Target, aminoglycoside/hydroxyurea antibiotic resistance kinase from Rickettsia: MFYQGIKITGYQNNKPIILKLSFAAQDLVNEAEALKAFSGFGAVAILAQKDNALLLERAVSSISLKEYSSDNKIAIACKVMSVLHKASVPKIHHFPNIKDQLKALDKEWDLPKTYLQKARKLRDELLQNSEPQILLHGDLHHENILQNDKQWVVIDPKRVIGYPINEVCAFIMV

Starting minibinder: DFLEEIYRAAKKLKSRAERERFVNAFWRRHIRLAASESGELSESEIEALIRLAERFRKLRRRLLNN

Structure prediction before any mutation:
């Protein structure tokens, strides 16, 4: 929890749970919207929701893909992505679009021009994708893929609209 | 009550950032202590934690809006 909330692990009627509390209620509302959109597509389940609180099922063992000691991590991540990306974009939403997020590269940055030019070129190449946009997790790195019994589930979706290739960046960079 | 004591202590800090850090540190500590003692979180305990968090949210708003 960066500095606006707290995560509490525990049990309720012998069920493992996580209770999230935050001063920034909008963050929990955003997370709940993302988890609802991914419902049945490999994200952890919401048990209850209030403006400043979110109660979630907790994965057990909760070993993350980062901690997992198998050579098949890429295969696991690909399977997780394939299931998540079957989720529909909600008919009514205000989810960010990857194209708008990448507009930040058009600002002036205190970076060498060659690095900024390379980044802008890569963005332009990625945005030439003609495939339909889909709902992305938006931050799918190794620590957000947890073992839950014999399955893998995702946590902390950011709900971004974009292309499948955009999902890979967080996984590669971690 | 202890929330008014926290308010009075935080009010003595001059900057908004200092007041915010002070209140945030207290609410995280108190919520964690209340939750970690049981391990089991009944529906009534979860409601109590939510109400405590709401009380801290109101206190924080008072400190940051003056």
């Amino acid at each position: 929890m960066f500095y606006q909330g707290i995560k509490i692990t525990g049990y309720q009627n012998n069920k493992p749970i996580i209770l999230k509390l935050s001063f920034a209620a909008q963050d929990l509302v955003n997370e709940a919207e993302a988890l609802k959109a991914f419902s049945g597509f490999g994200a952890v389940a919401i048990l209850a929701q209030k403006d400043n609180a979110l109660l979630l099922e907790r994965a057990v063992s909760s070993i993350s893909l980062k901690e997992y000691s198998s050579d098949n991590k890429i295969a696991i991540a690909c399977k997780v992505m394939s299931v998540l990306h079957k989720a529909s974009v909600p008919k009514i939403h205000h989810f960010p679009n990857i194209k708008d997020q990448l507009k930040a590269l058009d600002k002036e940055w205190d970076l060498p021009k060659t690095y900024l030019q390379k980044a802008r070129k890569l963005r332009d190449e990625l945005l030439q994708n003609s495939e339909p946009q889909i709902l992305l997790h938006g931050d799918l790195h190794h620590e957000n893929i947890l073992q839950n019994d014999k399955q893998w589930v995702v946590i902390d979706p950011k709900r971004v609209i974009g292309y499948p290739i955009n999902e890979v960046c967080a996984f590669i960079m971690v | 009550d202890f929330l008014e004591e926290i308010y009075r202590a935080a009010k003595k800090l001059k900057s908004r950032a200092e007041r915010e850090r002070f209140v945030n540190a207290f609410w995280r500590r108190h919520i964690r202590l209340a939750a970690s003692e049981s391990g089991e979180l009944s529906e009534s305990e979860i409601e109590a934690l939510i109400r405590l968090a709401e009380r801290f949210r109101k206190l924080r708003r008072r400190l940051l809006n003056n």

Nothing here was measured: every structure and every effect on binding is a computed prediction.

## Candidate 1: Arg32Tyr

What does Arg32Tyr do in the binder's second helix?

Result: Predicted affinity is much lower. Arg32 rests against the target's Ile6, but with tyrosine the binder can no longer be placed reliably. A rigid ring may not fit where a flexible chain does. The starting design remains the reference, the best so far.

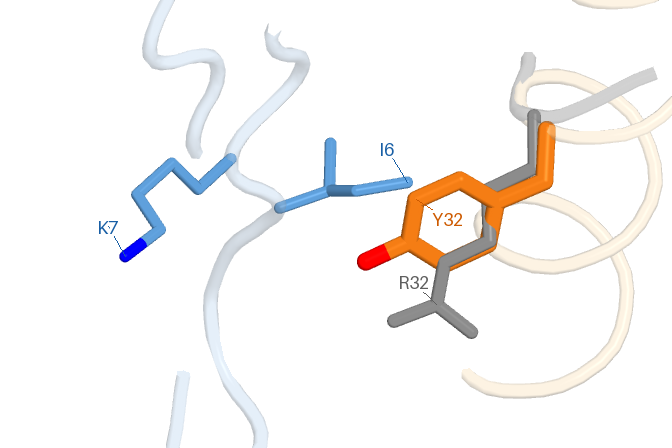
Arg32Tyr overlaid on the reference pose near target Ile6 and Lys7, with the old side chain gray, the new one orange and target residues blue. The close-ups each come from a single predicted structure, whose polar contacts are dashed; the text goes by what most predictions agree on, which may be fewer bonds.

## Candidate 2: Leu41Glu

How does Leu41Glu affect the loop between the binder's second and third helices?

Result: It is predicted to weaken binding sharply. Leu41 forms a backbone hydrogen bond with the target's Tyr11, while the variant has no dependable bound position. Nearby target residues such as Ile8 and Ile17 are hydrophobic, probably a poor setting for a negative charge.

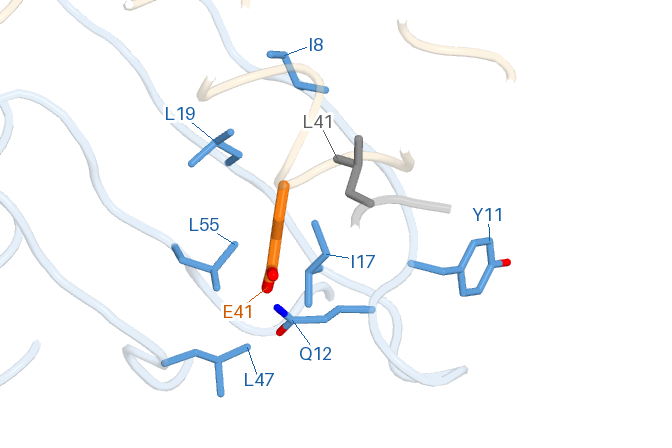
Leu41Glu overlaid on the reference pose, among target residues including Ile8, Tyr11 and Ile17.

## Candidate 3: Leu41Val

And what about Leu41Val, a hydrophobic substitution at the same position?

Result: This too is expected to reduce affinity greatly, again leaving the binder's placement uncertain. Being nonpolar is apparently not enough. Valine is shorter and branches next to the backbone, so it may fill the space poorly or disturb the pairing with the target's Tyr11.

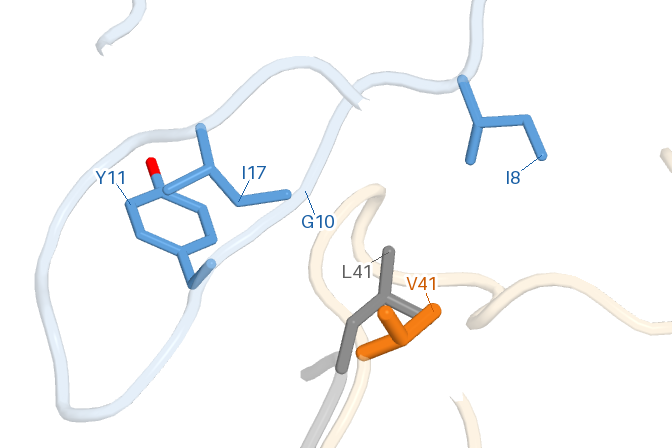
Leu41Val overlaid on the reference pose, with target Ile8, Gly10, Tyr11 and Ile17.

## Candidate 4: Arg61Glu

What follows from Arg61Glu, a charge reversal in the third helix?

Result: Predicted affinity is higher, and this becomes the reference. Neither side chain touches the target consistently, so contacts do not explain the gain. One possibility is that glutamate eases repulsion in a stretch of the binder rich in arginine and lysine.

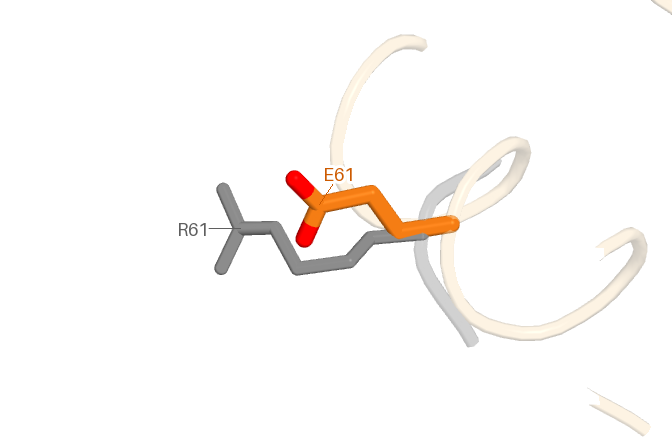
Arg61Glu, with no target residue close enough to be drawn.

## Candidate 5: Glu43Leu

How does Glu43Leu fare near the start of the third helix?

Result: It is predicted to weaken binding. Both side chains only graze the target's Gln12, so leucine finds little to bury itself against. Elsewhere, the binder's Glu40 loses contact with target Tyr11, and the binder's Ala53 with target Leu21, suggesting an indirect cost.

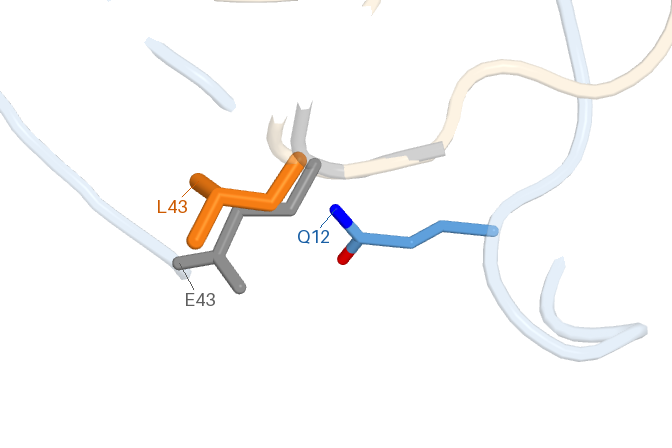
Glu43Leu beside target Gln12.

## Candidate 6: Leu41Phe

What happens with Leu41Phe, which puts an aromatic ring in the loop?

Result: It is expected to enhance affinity and joins Arg61Glu in the reference. Phe41 keeps the backbone hydrogen bond to target Tyr11 and adds contacts with target Ile8 and Gly10. Glycine has no side chain, which plausibly leaves room for a ring on the strand. Together with the glutamate and valine results, this suggests a preference for nonpolar bulk. The gain comes even though binder Arg32 leaves target Ile6 and binder Ile46 leaves target Leu55.

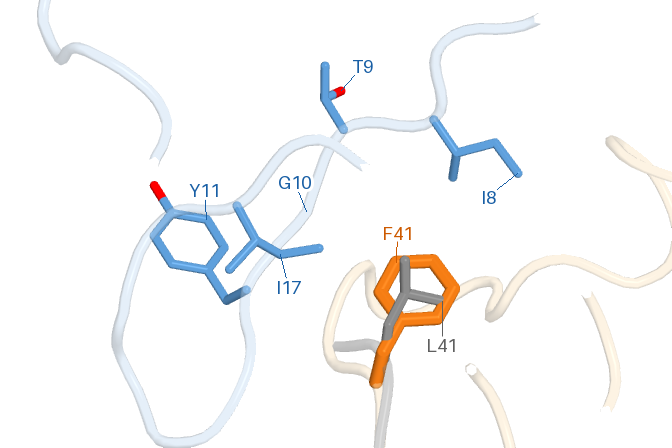
Leu41Phe with target Ile8, Thr9, Gly10, Tyr11 and Ile17.

## Candidate 7: Arg57Val

What is the effect of Arg57Val in the third helix?

Result: Predicted affinity is higher, so the reference now carries Val57 as well. Arginine lies against the target's Phe23, while valine touches both Phe23 and Asn52. A compact, uncharged side chain may nestle better between these target loops.

Other contacts rearrange. Binder Ile46 moves from target Leu19 back to Leu55, and binder Ile50 picks up Leu19. Binder Glu40 loses its contact with target Tyr11 and its hydrogen bond to the target's Asn13 backbone, so these appear dispensable.

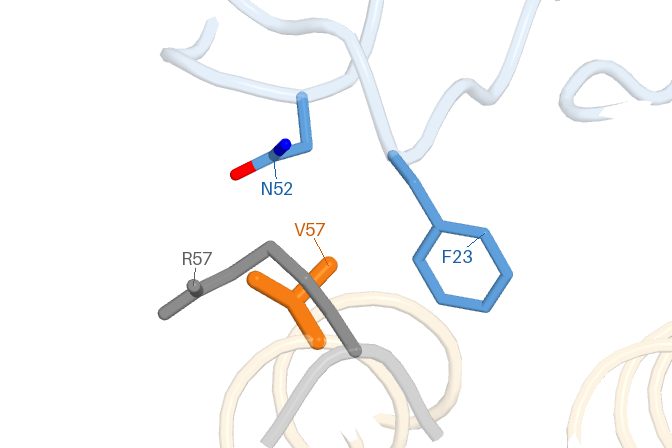
Arg57Val with target Phe23 and Asn52.

## Candidate 8: Gly39Trp

What does the loop make of Gly39Trp, a swap of the smallest residue for the largest?

Result: Predicted affinity is essentially unchanged, and the reference keeps glycine. Either residue forms a backbone hydrogen bond with the target's Tyr11, and the indole ring adds no contact. This position seems to work through its main chain.

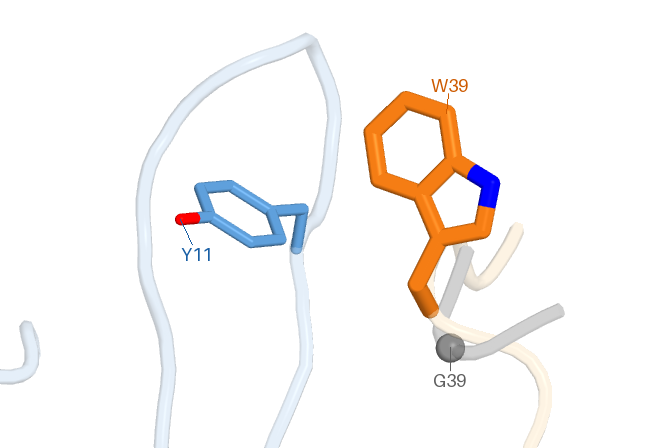
Gly39Trp beside target Tyr11.

## Candidate 9: Trp27Leu

How does Trp27Leu play out in the second helix?

Result: It is predicted to weaken binding severely. Trp27 spans the target's Ile6, Leu21, Ser22 and Phe23, and with leucine no convincing complex emerges. The smaller side chain probably cannot cover this broad, mostly hydrophobic patch.

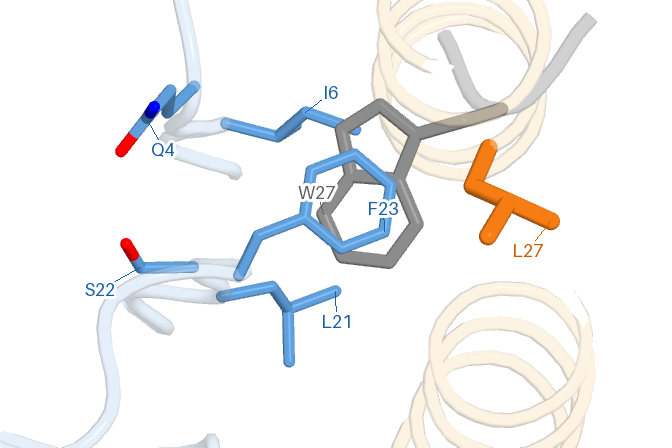
Trp27Leu overlaid on the reference pose, with target Gln4, Ile6, Leu21, Ser22 and Phe23.

## Candidate 10: Trp27Met

What about Trp27Met, with its flexible side chain?

Result: Predicted affinity is lower, though the drop is smaller than with leucine. Of tryptophan's target partners, methionine retains only Phe23. Binder Asn24 gains a hydrogen bond to target Gln4, binder Ile31 reaches Phe23 and binder Arg32 returns to Ile6, while binder Val57 loses target Asn52. These adjustments apparently cannot replace the wide, flat ring, and Trp27 stays.

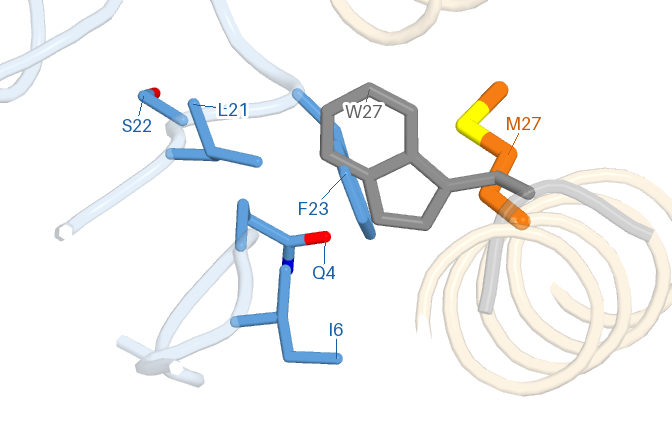
Trp27Met with target Gln4, Ile6, Leu21, Ser22 and Phe23.

## Candidate 11: Phe56Ile

What does Phe56Ile change in the third helix?

Result: Binding is predicted to stay about the same. In the reference, Phe56 only brushes the target's Phe23. Isoleucine makes fuller contact without a clear benefit, so it is not adopted, but an aromatic ring seems unnecessary here.

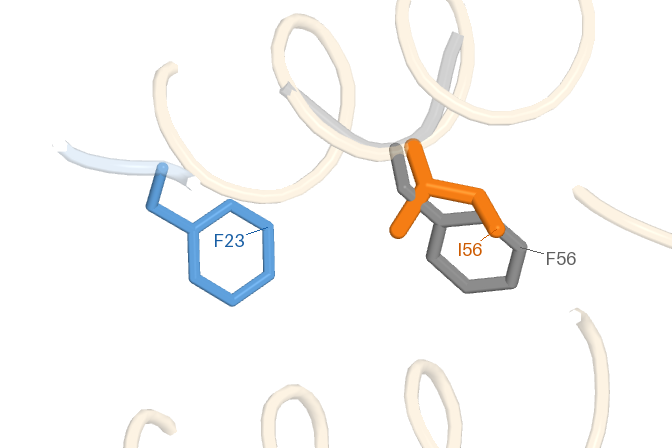
Phe56Ile beside target Phe23.

## Candidate 12: Arg28Asn

How does the second helix respond to Arg28Asn?

Result: Little change in affinity is expected, and Arg28 is retained. In the starting design it hydrogen-bonds to the backbone of target Tyr3, but in the current reference it simply leans on target Ile6. Asparagine does likewise, suggesting that neither length nor positive charge matters much.

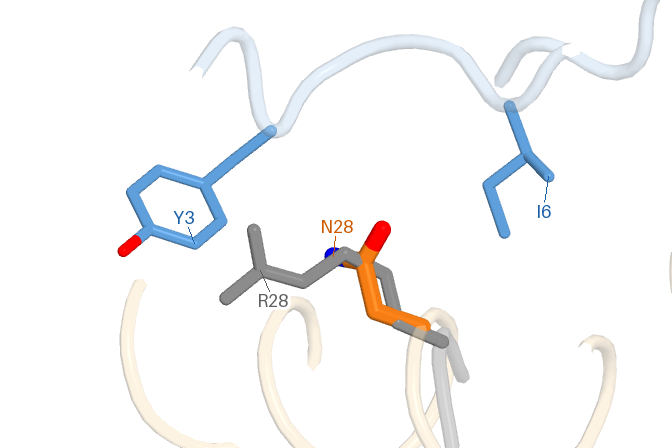
Arg28Asn with target Tyr3 and Ile6.

## Candidate 13: Ile46Val

What comes of Ile46Val, which trims one carbon from a third-helix side chain?

Result: Predicted affinity holds roughly steady, so Ile46 stays. Isoleucine touches the target's Leu55, whereas valine touches its Leu19, and binder Phe41 gains contact with target Ile17. One hydrophobic arrangement seems to stand in for another.

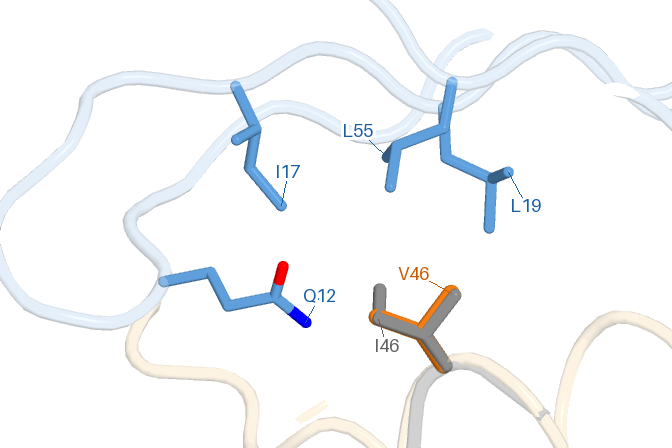
Ile46Val with target Gln12, Ile17, Leu19 and Leu55.

## Candidate 14: Asn24Gly

What does Asn24Gly do to the second helix?

Result: It is expected to reduce affinity greatly. Asn24 only skims the target's Phe2, Gln4 and Phe23, and glycine retains just a faint contact with Phe23. The binder shifts, and its Ile50 loses target Leu19. Such light contacts hardly explain so large a drop. Glycine may instead loosen the helix that presents Trp27.

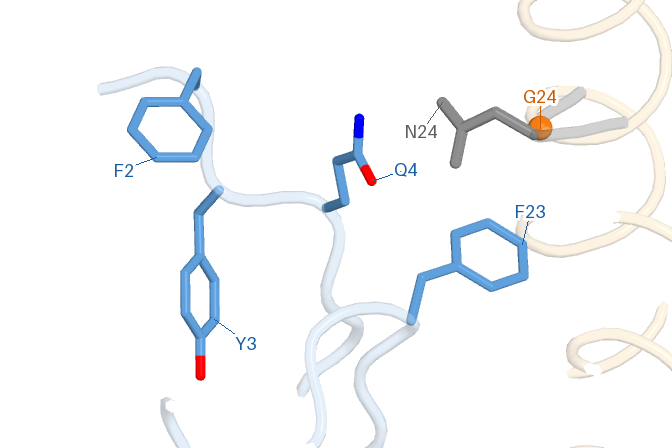
Asn24Gly with target Phe2, Tyr3, Gln4 and Phe23.

## Candidate 15: Glu43His

Returning to the start of the third helix, how does Glu43His compare?

Result: Predicted affinity is about the same, and the reference stands. Histidine, like glutamate, makes only glancing contact with the target's Gln12. Given leucine's predicted penalty, this peripheral position may prefer a polar residue without requiring a negative charge.

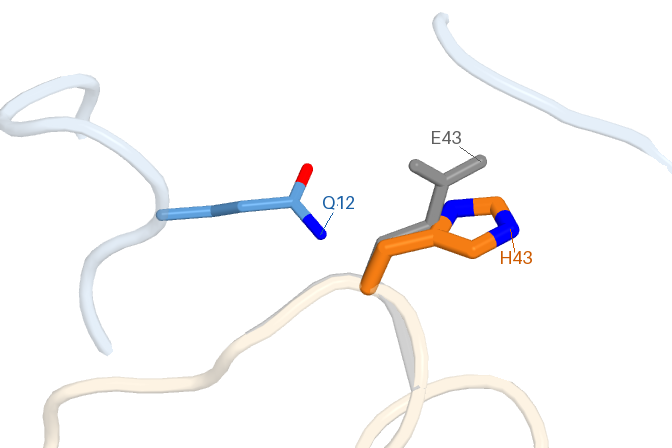
Glu43His beside target Gln12.

## Candidate 16: Phe56Glu

What happens when Phe56Glu places a carboxylate in the third helix?

Result: Predicted affinity is far lower. The light contact with the target's Phe23 gives way to a binder with no reliable placement. Since isoleucine is tolerated, the likely problem is putting a charge where a hydrophobic group belongs, either against Phe23 or within the binder's own fold.

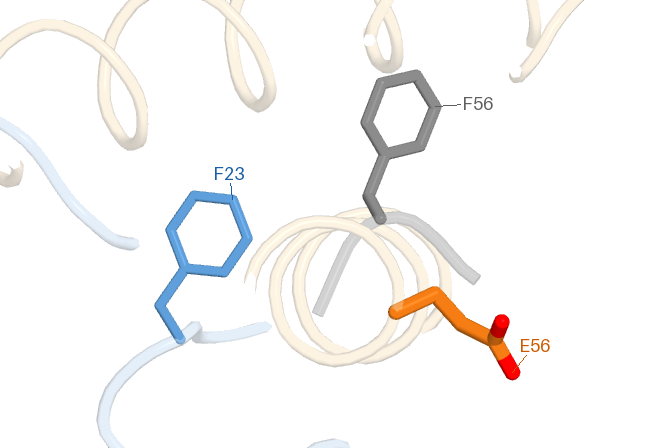
Phe56Glu overlaid on the reference pose beside target Phe23.

## What this target wants

The best design carries Leu41Phe + Arg57Val + Arg61Glu. Its interface is modelled with confidence, and its predicted affinity is far higher than that of the starting design.

Final sequence: DFLEEIYRAAKKLKSRAERERFVNAFWRRHIRLAASESGEFSESEIEALIRLAERFVKLRERLLNN

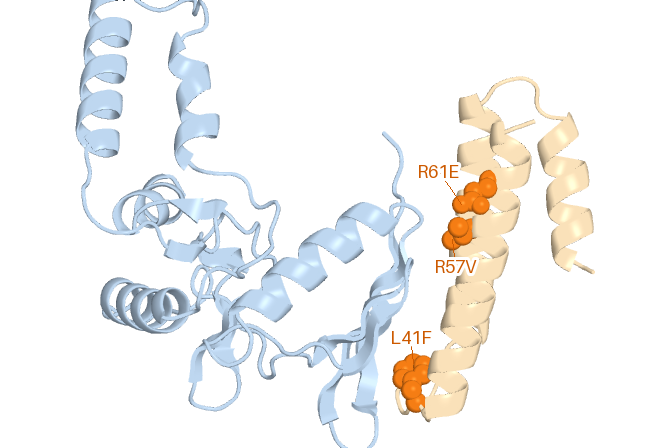
The final complex, with the target pale blue, the binder pale orange and the substituted side chains as orange spheres.

The predictions favor a binder that covers the hydrophobic face of the target's strands and the neighboring Phe23. In the second helix, that means a broad ring at position 27, where tryptophan spans target Ile6, Leu21, Ser22 and Phe23. Binder Ile31 and Ala35 extend the coverage toward target Ile8. In the loop, positions 39 and 41 pair through their backbones with target Tyr11, and 41 does best with a large nonpolar ring over target Ile8 and Gly10.

In the third helix, binder Ile46, Leu49, Ile50 and Ala53 cover target Leu19, Leu21, Ala53 and Leu55, while binder Arg60 flanks target Phe23. The predictions prefer a hydrophobic residue at 56, compact valine at 57, a polar residue at 43 and glutamate over arginine at 61. Positions 28, 39 and 46 accept the alternatives tried.

They disfavor smaller side chains at 27, valine at 41, glutamate at 41 or 56, tyrosine at 32, leucine at 43 and glycine at 24. As positions 24 and 56 show, even a residue that makes little contact with the target can be costly to replace.